# Changing a minibinder against an HTH AsnC-type domain-containing protein

The target, an HTH AsnC-type domain-containing protein: MAEISLDHFDYAILRILQQDNKTSHRQISDQIGLSQASVQRRIVRMEQESIIEKNCAVLSPKKFGEKVTSIIEVRLAEDRSVVMDRAKQYFAAVDEIQQCYFVNGGVSFIIIMISNNLSHFETLVRKHFADNNDVKTYRTLIVLDRVKVSLDLCF

The starting design, a minibinder of 70 residues: PSREERLREEVREAEFSVELHKAALLGDQMALEKAVRQGEPSEAMEIQVRRSERNVEQAIRELREAEARL

This is the structural model for those sequences.
Amino acid sequence: MAEISLDHFDYAILRILQQDNKTSHRQISDQIGLSQASVQRRIVRMEQESIIEKNCAVLSPKKFGEKVTSIIEVRLAEDRSVVMDRAKQYFAAVDEIQQCYFVNGGVSFIIIMISNNLSHFETLVRKHFADNNDVKTYRTLIVLDRVKVSLDLCF
Amino acid sequence: PSREERLREEVREAEFSVELHKAALLGDQMALEKAVRQGEPSEAMEIQVRRSERNVEQAIRELREAEARL
């Protein structure tokens, strides 16, 4: 496994970029006291080493109509590894599933799903959970408010 | 924003809240239907469906109140 070797300046760059990825190398340079060339080299290295996995825009569901965010707790019918692996592959391929976590604690998966509206939510739940024979039981929770949604790492 | 703009936004928020609570009720009903079909214990799910029904009713009342203020 590759070992992460980040110094104080690398972490400072990452903190800035997690706040606003459009922060220019000049602005970063001014804030942390490195040359623009050093900032650029460090960012390129961190991208090449997959410390920065990708650069993406974060969209607001509210601006795209009345998107419904739901959390689905899934319990599988069987605890065999072939069933677990099949379910992982299945859920990973569903475009409307934004996040899928295989977990401990009495459920198999915690799933974050984004639907366009109530009708679309019904269709997705029926297809992926209600009519899915690998799913024993499931519970849906409807997100009433996105209080905080972030993938940031704290350091 | 003007008073009218704030009141229209309140109505839109209440409309969306009704939509969300209807989604919650539908999800609970579908989960209950699966459990009953499979012969699984369902009493807790039945209670949750009744709670979700009340939540829809409350959201609708709040929408009507917001509409009345506009």
């Amino acid at each position: 496994m590759a070992e992460i070797s980040l110094d104080h300046f690398d972490y400072a760059i990452l903190r800035i970029l997690q706040q606003d990825n459009k922060t220019s190398h000049r602005q970063i340079s001014d804030q942390i006291g490195l040359s623009q060339a050093s900032v650029q080299r460090r960012i390129v290295r961190m991208e090449q080493e997959s410390i920065i996995e990708k650069n993406c825009a974060v969209l607001s569901p509210k601006k795209f109509g009345e998107k419904v965010t739901s959390i689905i707790e899934v319990r599988l019918a069987e605890d065999r590894s072939v069933v677990m692996d099949r379910a992982k592959q299945y859920f990973a391929a569903v475009d409307e599933i934004q996040q899928c976590y295989f977990v401990n604690g009495g459920v198999s998966f915690i799933i974050i799903m984004i639907s366009n509206n109530l009708s679309h939510f019904e269709t997705l739940v029926r297809k992926h959970f209600a009519d899915n024979n690998d799913v024993k039981t499931y519970r849906t929770l409807i997100v009433l408010d996105r209080v905080k949604v972030s993938l940031d790492l704290c350091f | 924003p003007s008073r009218e703009e704030r009141l229209r936004e309140e109505v839109r928020e209440a409309e969306f809240s009704v939509e969300l609570h209807k989604a919650a009720l539908l999800g609970d009903q579908m989960a209950l239907e699966k459990a009953v079909r499979q012969g699984e214990p369902s009493e807790a799910m039945e209670i949750q469906v009744r709670r979700s029904e009340r939540n829809v009713e409350q959201a609708i009342r709040e929408l009507r109140e917001a509409e009345a203020r506009l």

The site on the target combined helices, strands and loops. A helical stretch supplied Leu118, Phe121, Glu122, Val125, Arg126 and Ala130. Beside it ran a strand from Lys136 to Ile142, including Tyr138. Val68, Ile142 and Leu144 offered a hydrophobic surface, with the acidic Glu66 in a nearby loop.

The starting binder met this site with its first helix. Its Phe16 lay against the target's Glu66, while its Leu20, Lys22, Ala23, Ala24 and Leu26 covered the hydrophobic residues. Farther along, the binder's Met30 and Ala31 sat at the target's Val125 and Tyr138, respectively, and its Lys34 and Arg37 hydrogen-bonded to the target's backbone around Ala130.

All structures and binding outcomes here were computed, and none was measured. Every change was made in the binder, and each variant was built on, and compared with, the best design so far.

## Phe16→His

With Phe16→His in the binder, the predicted verdict on binding was steady. Phe16, in the first helix, had rested against the target's Glu66. Histidine kept that contact and added a hydrogen bond to it. A polar ring is a reasonable partner for a carboxylate, but the bond brought no clear benefit, perhaps because water serves a loop glutamate equally well. The starting design was kept.

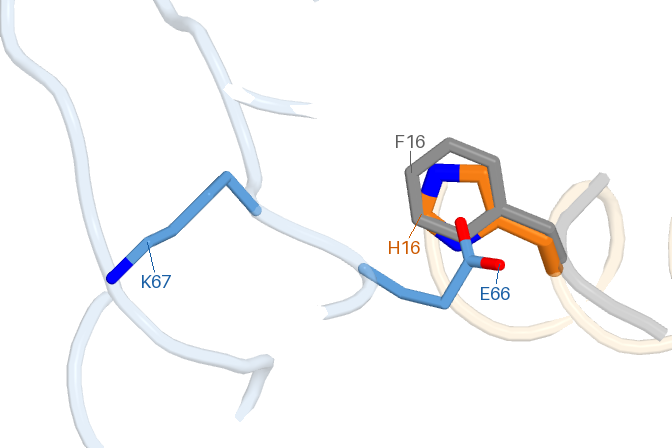
Phe16→His beside the target's Glu66 and Lys67, with the old side chain in gray, the new one in orange and target residues in blue. Each close-up shows one of several predicted models, with close polar atoms joined by dashes; the text goes by what most predictions agree on, which may be fewer bonds.

## Leu26→His

The binder was modified through Leu26→His, and its predicted affinity fell. Leu26 had lain against Leu118 and Glu122 on the target's helix. The variant could not be placed reliably, so the contacts of histidine were unknown. A plausible reading is that the target's Leu118 was better served by an aliphatic neighbor than by a flat, polar ring. Leucine stayed.

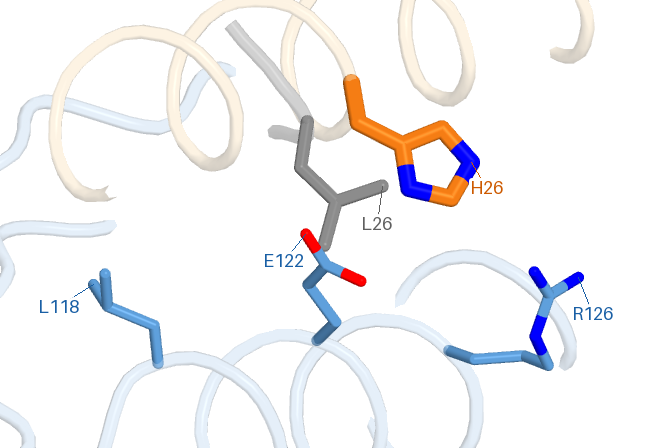
Leu26→His with the target's Leu118, Glu122 and Arg126.

## Phe16→Arg and Lys34→Ile

With Phe16→Arg and Lys34→Ile together, the modelled complex weakened sharply, and its arrangement became uncertain. The binder's Lys34 had done two jobs: it lay along the target's Ala130, Val135 and Tyr138, and it hydrogen-bonded to the backbone of Ala130 and Val135. Isoleucine is shorter and has no side-chain donor, which made it a likely culprit. Arginine's effect near the target's Glu66 could not be separated out, however. Both changes were dropped.

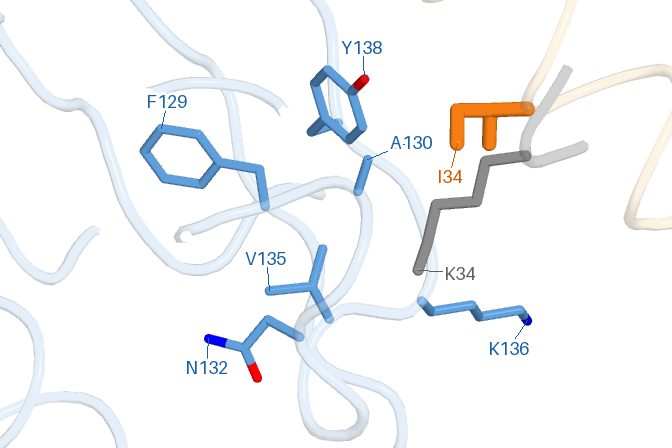
Lys34→Ile with the target's Ala130, Asn132, Val135 and Tyr138.

## Phe16→Met and His21→Phe

The variant carrying Phe16→Met and His21→Phe showed essentially no change in predicted affinity. Methionine gave up the contact with the target's Glu66, while phenylalanine settled against the target's Leu144, which His21 had only grazed. A small loss may have cancelled a small gain, or neither contact may have mattered much. Neither change was kept.

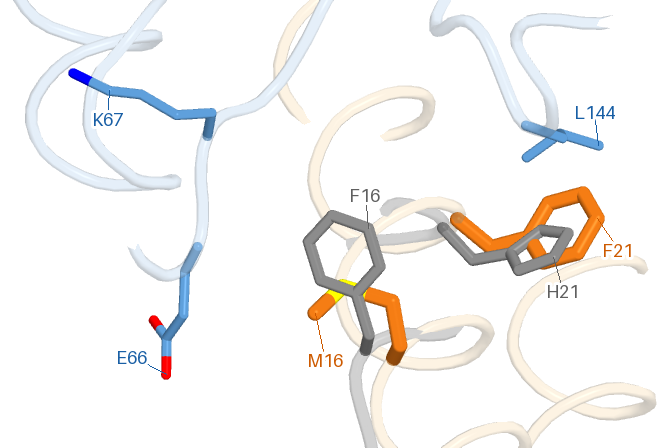
Phe16→Met and His21→Phe with the target's Glu66, Lys67 and Leu144.

## Ala23→Ile

Modeling suggested that, upon Ala23→Ile, the binder gained affinity for the target. Ala23, midway along the first helix, had reached the target's Phe121 and Ile142. Isoleucine kept those partners and extended to Val68 and Leu118. Alanine had probably left this hydrophobic pocket underfilled, so a larger nonpolar side chain could bury more surface.

There were shifts elsewhere too. The binder's Glu40, in the loop after the first helix, came against the target's Lys136 and Thr137, and its Ala31 lost a backbone hydrogen bond to the target's Tyr138. This variant became the best design so far.

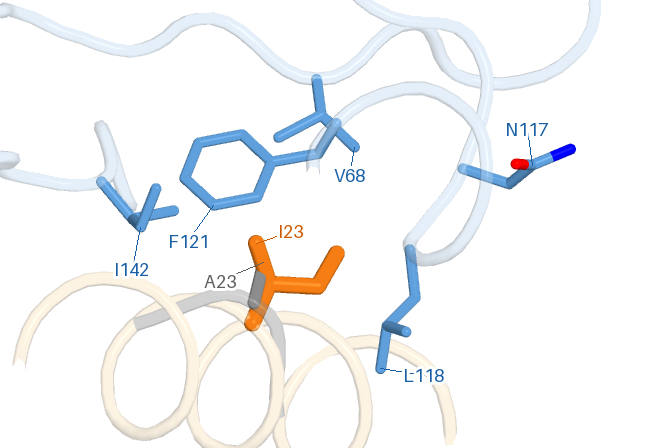
Ala23→Ile among the target's Val68, Leu118, Phe121 and Ile142.

## His21→Trp and Met30→Arg

I'd call His21→Trp with Met30→Arg a heavy loser for predicted binding. Tryptophan met the target's Leu144, as His21 by then did. The binder's Met30 had stretched across the target's Glu122, Val125 and Arg126. Arginine formed a salt bridge with Glu122, but it gave up that packing and brought its positive charge close to Arg126. The binder's Leu20 also lost contact with the target's Ile142 and Leu144.

Charge repulsion, crowding by tryptophan or both could have been responsible. A new salt bridge has to be weighed against its neighbors and against whatever it replaces. The pair was discarded.

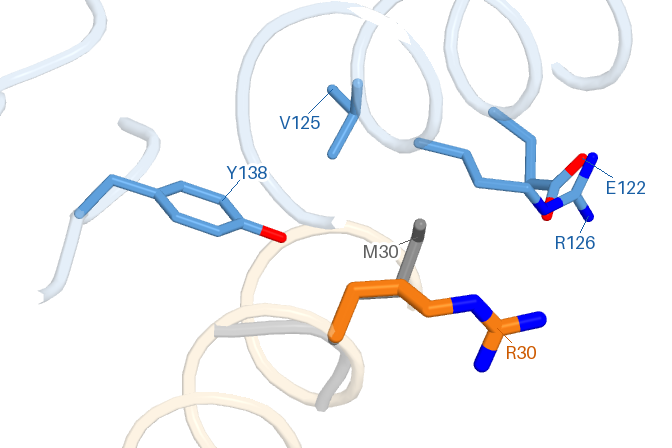
Met30→Arg with the target's Glu122, Val125, Arg126 and Tyr138.

## Ser17→Leu and Ala31→Ser

For Ser17→Leu with Ala31→Ser, the computed verdict was improved binding. Binder position 17 had no lasting contact with the target before or after, though leucine generally favors a helix more than serine does. At position 31, serine kept alanine's contact with the target's Tyr138 and hydrogen-bonded to that residue's backbone. A small hydroxyl group is well suited to reaching a strand's backbone without much added bulk. Either change could have contributed, and both were carried forward.

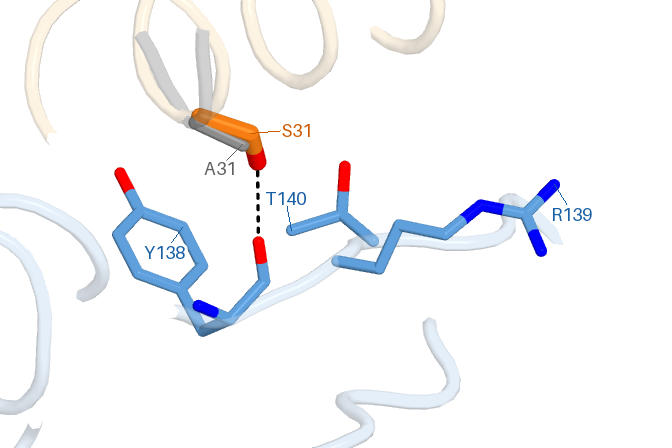
Ala31→Ser beside the target's Tyr138, Arg139 and Thr140.

## Phe16→Gly and Leu20→Ser

When the binder was altered through Phe16→Gly and Leu20→Ser, its expected affinity dropped. Glycine lost the contacts that Phe16 then had with the target's Glu66 and Val68. Leu20 had covered the target's Val68, Ile142 and Leu144, whereas serine only brushed the latter two. Uncovering that hydrophobic surface was a likely cost, and glycine may also have loosened the helix. Neither change was retained.

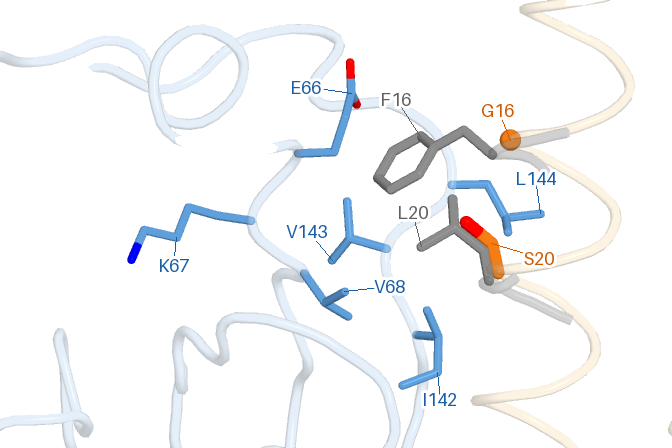
Leu20→Ser and Phe16→Gly with the target's Glu66, Val68, Ile142 and Leu144.

## Gln48→Phe

After Gln48→Phe, the modelled complex held about as well as before. Gln48, in the binder's second helix, had made no consistent contact with the target. Phenylalanine reached the target's Arg139. Aromatic rings can pair favorably with arginine, but this added contact gave no clear return, and glutamine stayed.

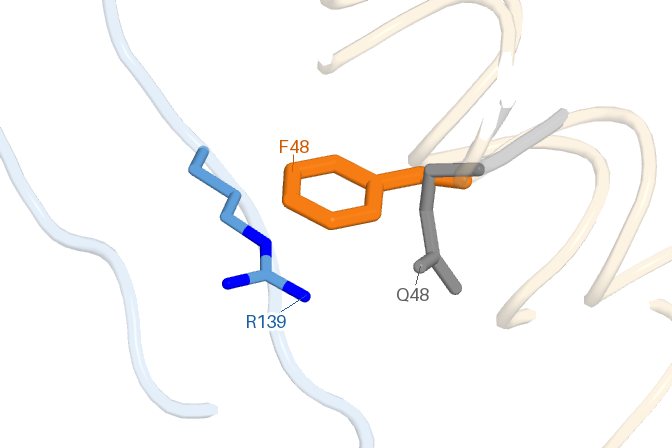
Gln48→Phe beside the target's Arg139.

## Asp28→Leu and Ser31→Trp

The variant with Asp28→Leu and Ser31→Trp showed a large loss in predicted affinity. Binder position 28 only skimmed the target's Thr140 with either side chain. Tryptophan at 31 kept a hydrogen bond to the backbone of the target's Tyr138, but its packing moved from Tyr138 to Arg139.

Meanwhile, the binder's Lys34 lost its contact with the target's Ala130 and the hydrogen bonds it had by then formed to the backbone of Phe129 and Asn132. The bulky ring may have pushed this end of the helix out of place, although Leu28 could have played a part. Both changes were set aside.

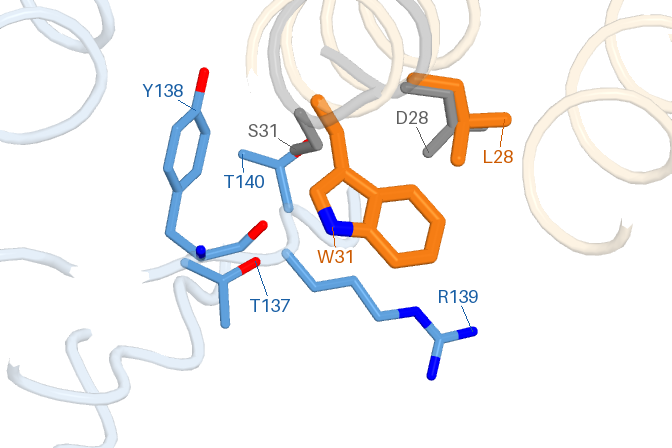
Ser31→Trp and Asp28→Leu along the target's strand from Thr137 to Thr140.

## Phe16→Ala and Ile23→Val

Modeling suggested that, with Phe16→Ala and Ile23→Val, the binder roughly retained its affinity. Alanine lost the target's Val68 and hardly reached Glu66, another sign that position 16 contributed little. Valine, branched like isoleucine and only one carbon smaller, still met the target's Val68, Leu118, Phe121 and Ile142. The pocket apparently accepted either residue. The best design so far, with Phe16 and Ile23, was unchanged.

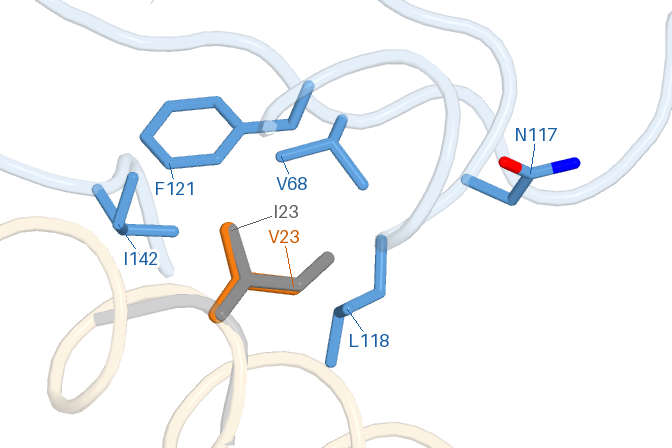
Ile23→Val among the target's Val68, Leu118, Phe121 and Ile142.

## Phe16→His and Met45→Phe

I'd call Phe16→His with Met45→Phe a winner for predicted binding. Histidine stayed against the target's Glu66 but let go of Val68. In the binder's second helix, Met45 had made only glancing contact with the target's Tyr138. Phenylalanine instead lay against Thr137 and Arg139, where a broad ring could cover the face of the strand. The binder's Lys34 lost its hydrogen bond to the backbone of the target's Phe129.

Since Phe16→His alone had been neutral, Phe45 was the likelier source of the gain, although that earlier comparison used the starting design. Both changes entered the best design so far.

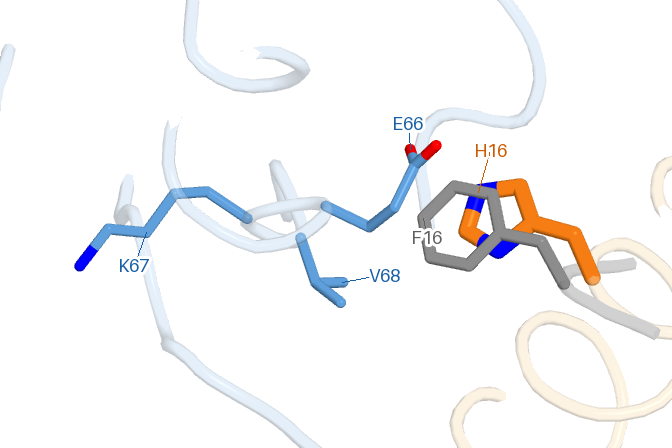
Phe16→His with the target's Glu66, Lys67 and Val68.

## Leu20→Trp and Ser31→Tyr

For Leu20→Trp with Ser31→Tyr, the predicted verdict was much worse binding. No dependable arrangement of the complex emerged. Leu20 had fitted against the target's Val68, Ile142 and Leu144, and Ser31 against Tyr138. Large rings at these positions might have kept the helix from lying flat on the target, but with no reliable new contacts to inspect, neither could be singled out. Both were rejected.

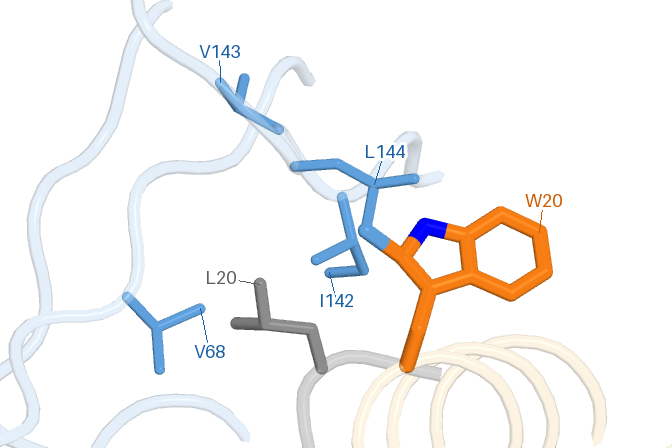
Leu20→Trp with the target's Val68, Ile142, Val143 and Leu144.

## Glu19→Asp and Ser31→Asp

The binder was changed through Glu19→Asp and Ser31→Asp, and its computed affinity fell steeply. Shortening residue 19 removed a faint contact with the target's Leu118. Asp31 touched the target's Tyr138, Arg139 and Thr140 and hydrogen-bonded to Thr140, including its backbone. However, serine's bond to the Tyr138 backbone was gone, and the binder's Phe45 came away from the target's Arg139.

The new bonds may not have repaid the cost of confining a charged group at the interface. Aspartate is also a poor helix former, which could have mattered at both positions. Neither change survived.

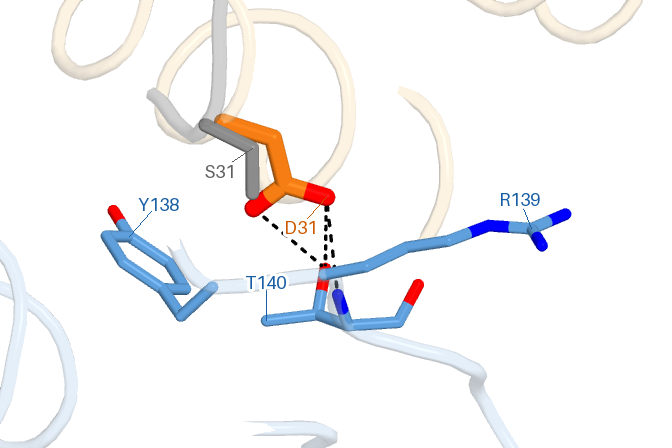
Ser31→Asp beside the target's Tyr138, Arg139 and Thr140.

## His16→Asn and His21→Tyr

Following His16→Asn and His21→Tyr, the complex was predicted to stay about as strong as before. Asparagine made lighter contact with the target's Glu66, and tyrosine took over histidine's place against the target's Leu144. Together with the earlier phenylalanine variant, this suggested that position 21 could accept other moderately sized rings without gaining from them. Both histidines stayed.

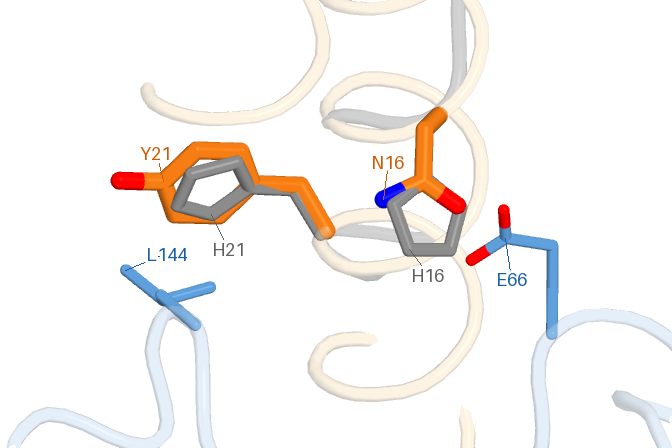
His21→Tyr and His16→Asn with the target's Glu66 and Leu144.

## Ile23→Asn

The Ile23→Asn variant suffered a large loss in predicted affinity. Asparagine still touched the target's Leu118 and Ile142 but no longer met Val68 or Phe121. It is not far from valine in size, so polarity was the likely problem: an amide in a hydrophobic pocket gives up water and finds little to hydrogen-bond with. As a lone change, it tied the loss directly to position 23. Isoleucine was retained.

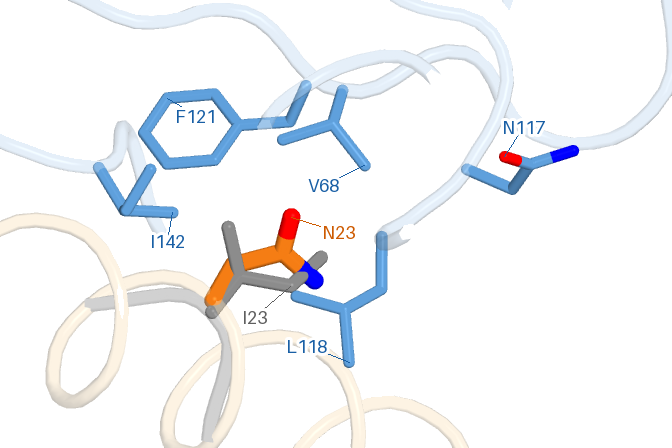
Ile23→Asn among the target's Val68, Leu118, Phe121 and Ile142.

## Arg3→Glu and Ser31→Tyr

Modeling suggested that, upon Arg3→Glu and Ser31→Tyr, the binder lost a great deal of affinity. Position 3, near the binder's N-terminus, stayed clear of the target with either residue. Tyr31 rested on the target's Tyr138 without serine's hydrogen bond, and the backbone bond between the binder's Met30 and Tyr138 disappeared as well. The binder's Lys34 exchanged its bonds to the target's backbone at Ala130 and Asn132 for one at Lys136.

This resembled the disturbance seen with Trp31 and again pointed to crowding, though an indirect effect of Glu3 could not be excluded. The pair was not kept.

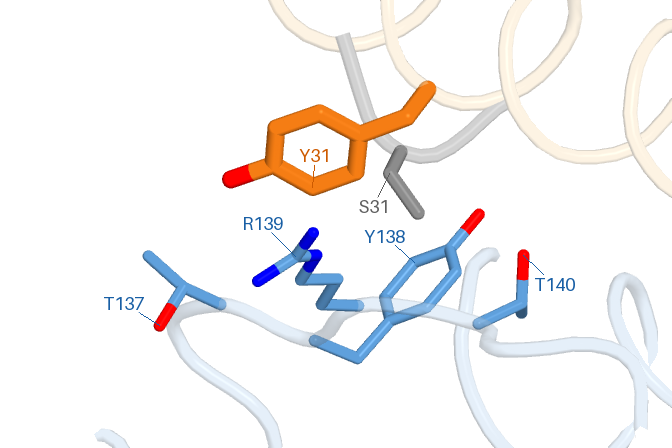
Ser31→Tyr along the target's strand from Thr137 to Thr140.

## Leu17→Ser and Met30→Leu

I'd call Leu17→Ser with Met30→Leu a loser for predicted binding. Position 17 again had no lasting contact with the target. Leu30 kept methionine's partners on the target, Glu122, Val125 and Arg126, along with the backbone hydrogen bond to Tyr138. The contacts therefore did not explain the loss. Serine may have made the helix less stable, or branched leucine may have fitted less closely than flexible methionine. Leu17 and Met30 remained.

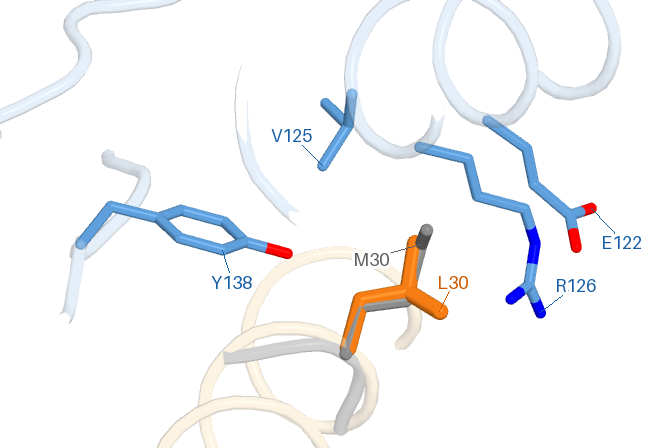
Met30→Leu with the target's Glu122, Val125, Arg126 and Tyr138.

## The overall best design

The best design carried Phe16→His, Ser17→Leu, Ala23→Ile, Ala31→Ser and Met45→Phe. It was predicted to bind far better than the starting design, and its interface was modelled with confidence.

Its sequence: PSREERLREEVREAEHLVELHKIALLGDQMSLEKAVRQGEPSEAFEIQVRRSERNVEQAIRELREAEARL

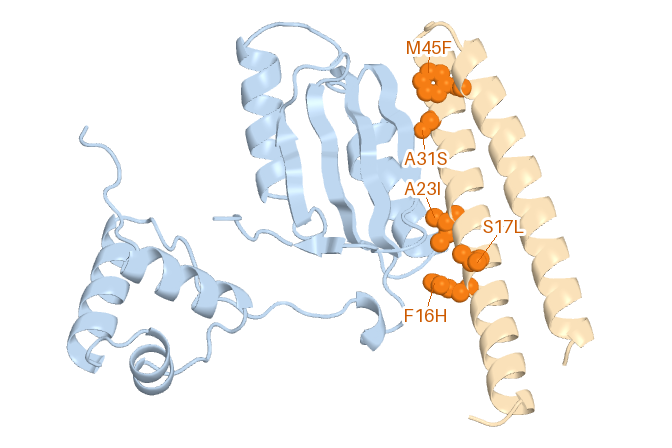
The whole final complex, with the target in pale blue, the binder in pale orange and the side chains that differ from the start as orange spheres.

## What this target wants from a binder

The predictions favored a helix laid along the target's hydrophobic surface. The clearest preference was at binder position 23, where isoleucine or valine suited the pocket formed by the target's Val68, Leu118, Phe121 and Ile142. Alanine did less well there, and polar asparagine did far worse. The predictions also favored keeping leucine at 26 and, on evidence from paired changes, leucine at 20 and methionine at 30.

Farther along, they favored a small residue at binder position 31, with serine bonding to the backbone of the target's Tyr138. They also favored keeping the long hydrogen-bond donor Lys34 near the target's Ala130, Asn132 and Val135. Phenylalanine at binder position 45 probably helped by covering the target's Thr137 and Arg139. Position 16 tolerated several side chains, and position 21 accepted histidine, phenylalanine or tyrosine.

The main things to avoid, according to these predictions, were polar residues against the hydrophobic surface, bulky or acidic residues at 31, and a positive charge at 30 beside the target's Arg126. The last two warnings came from paired changes and were less certain. Extra contacts alone were a poor guide, since several variants gained a hydrogen bond, salt bridge or new neighbor without any gain in predicted affinity.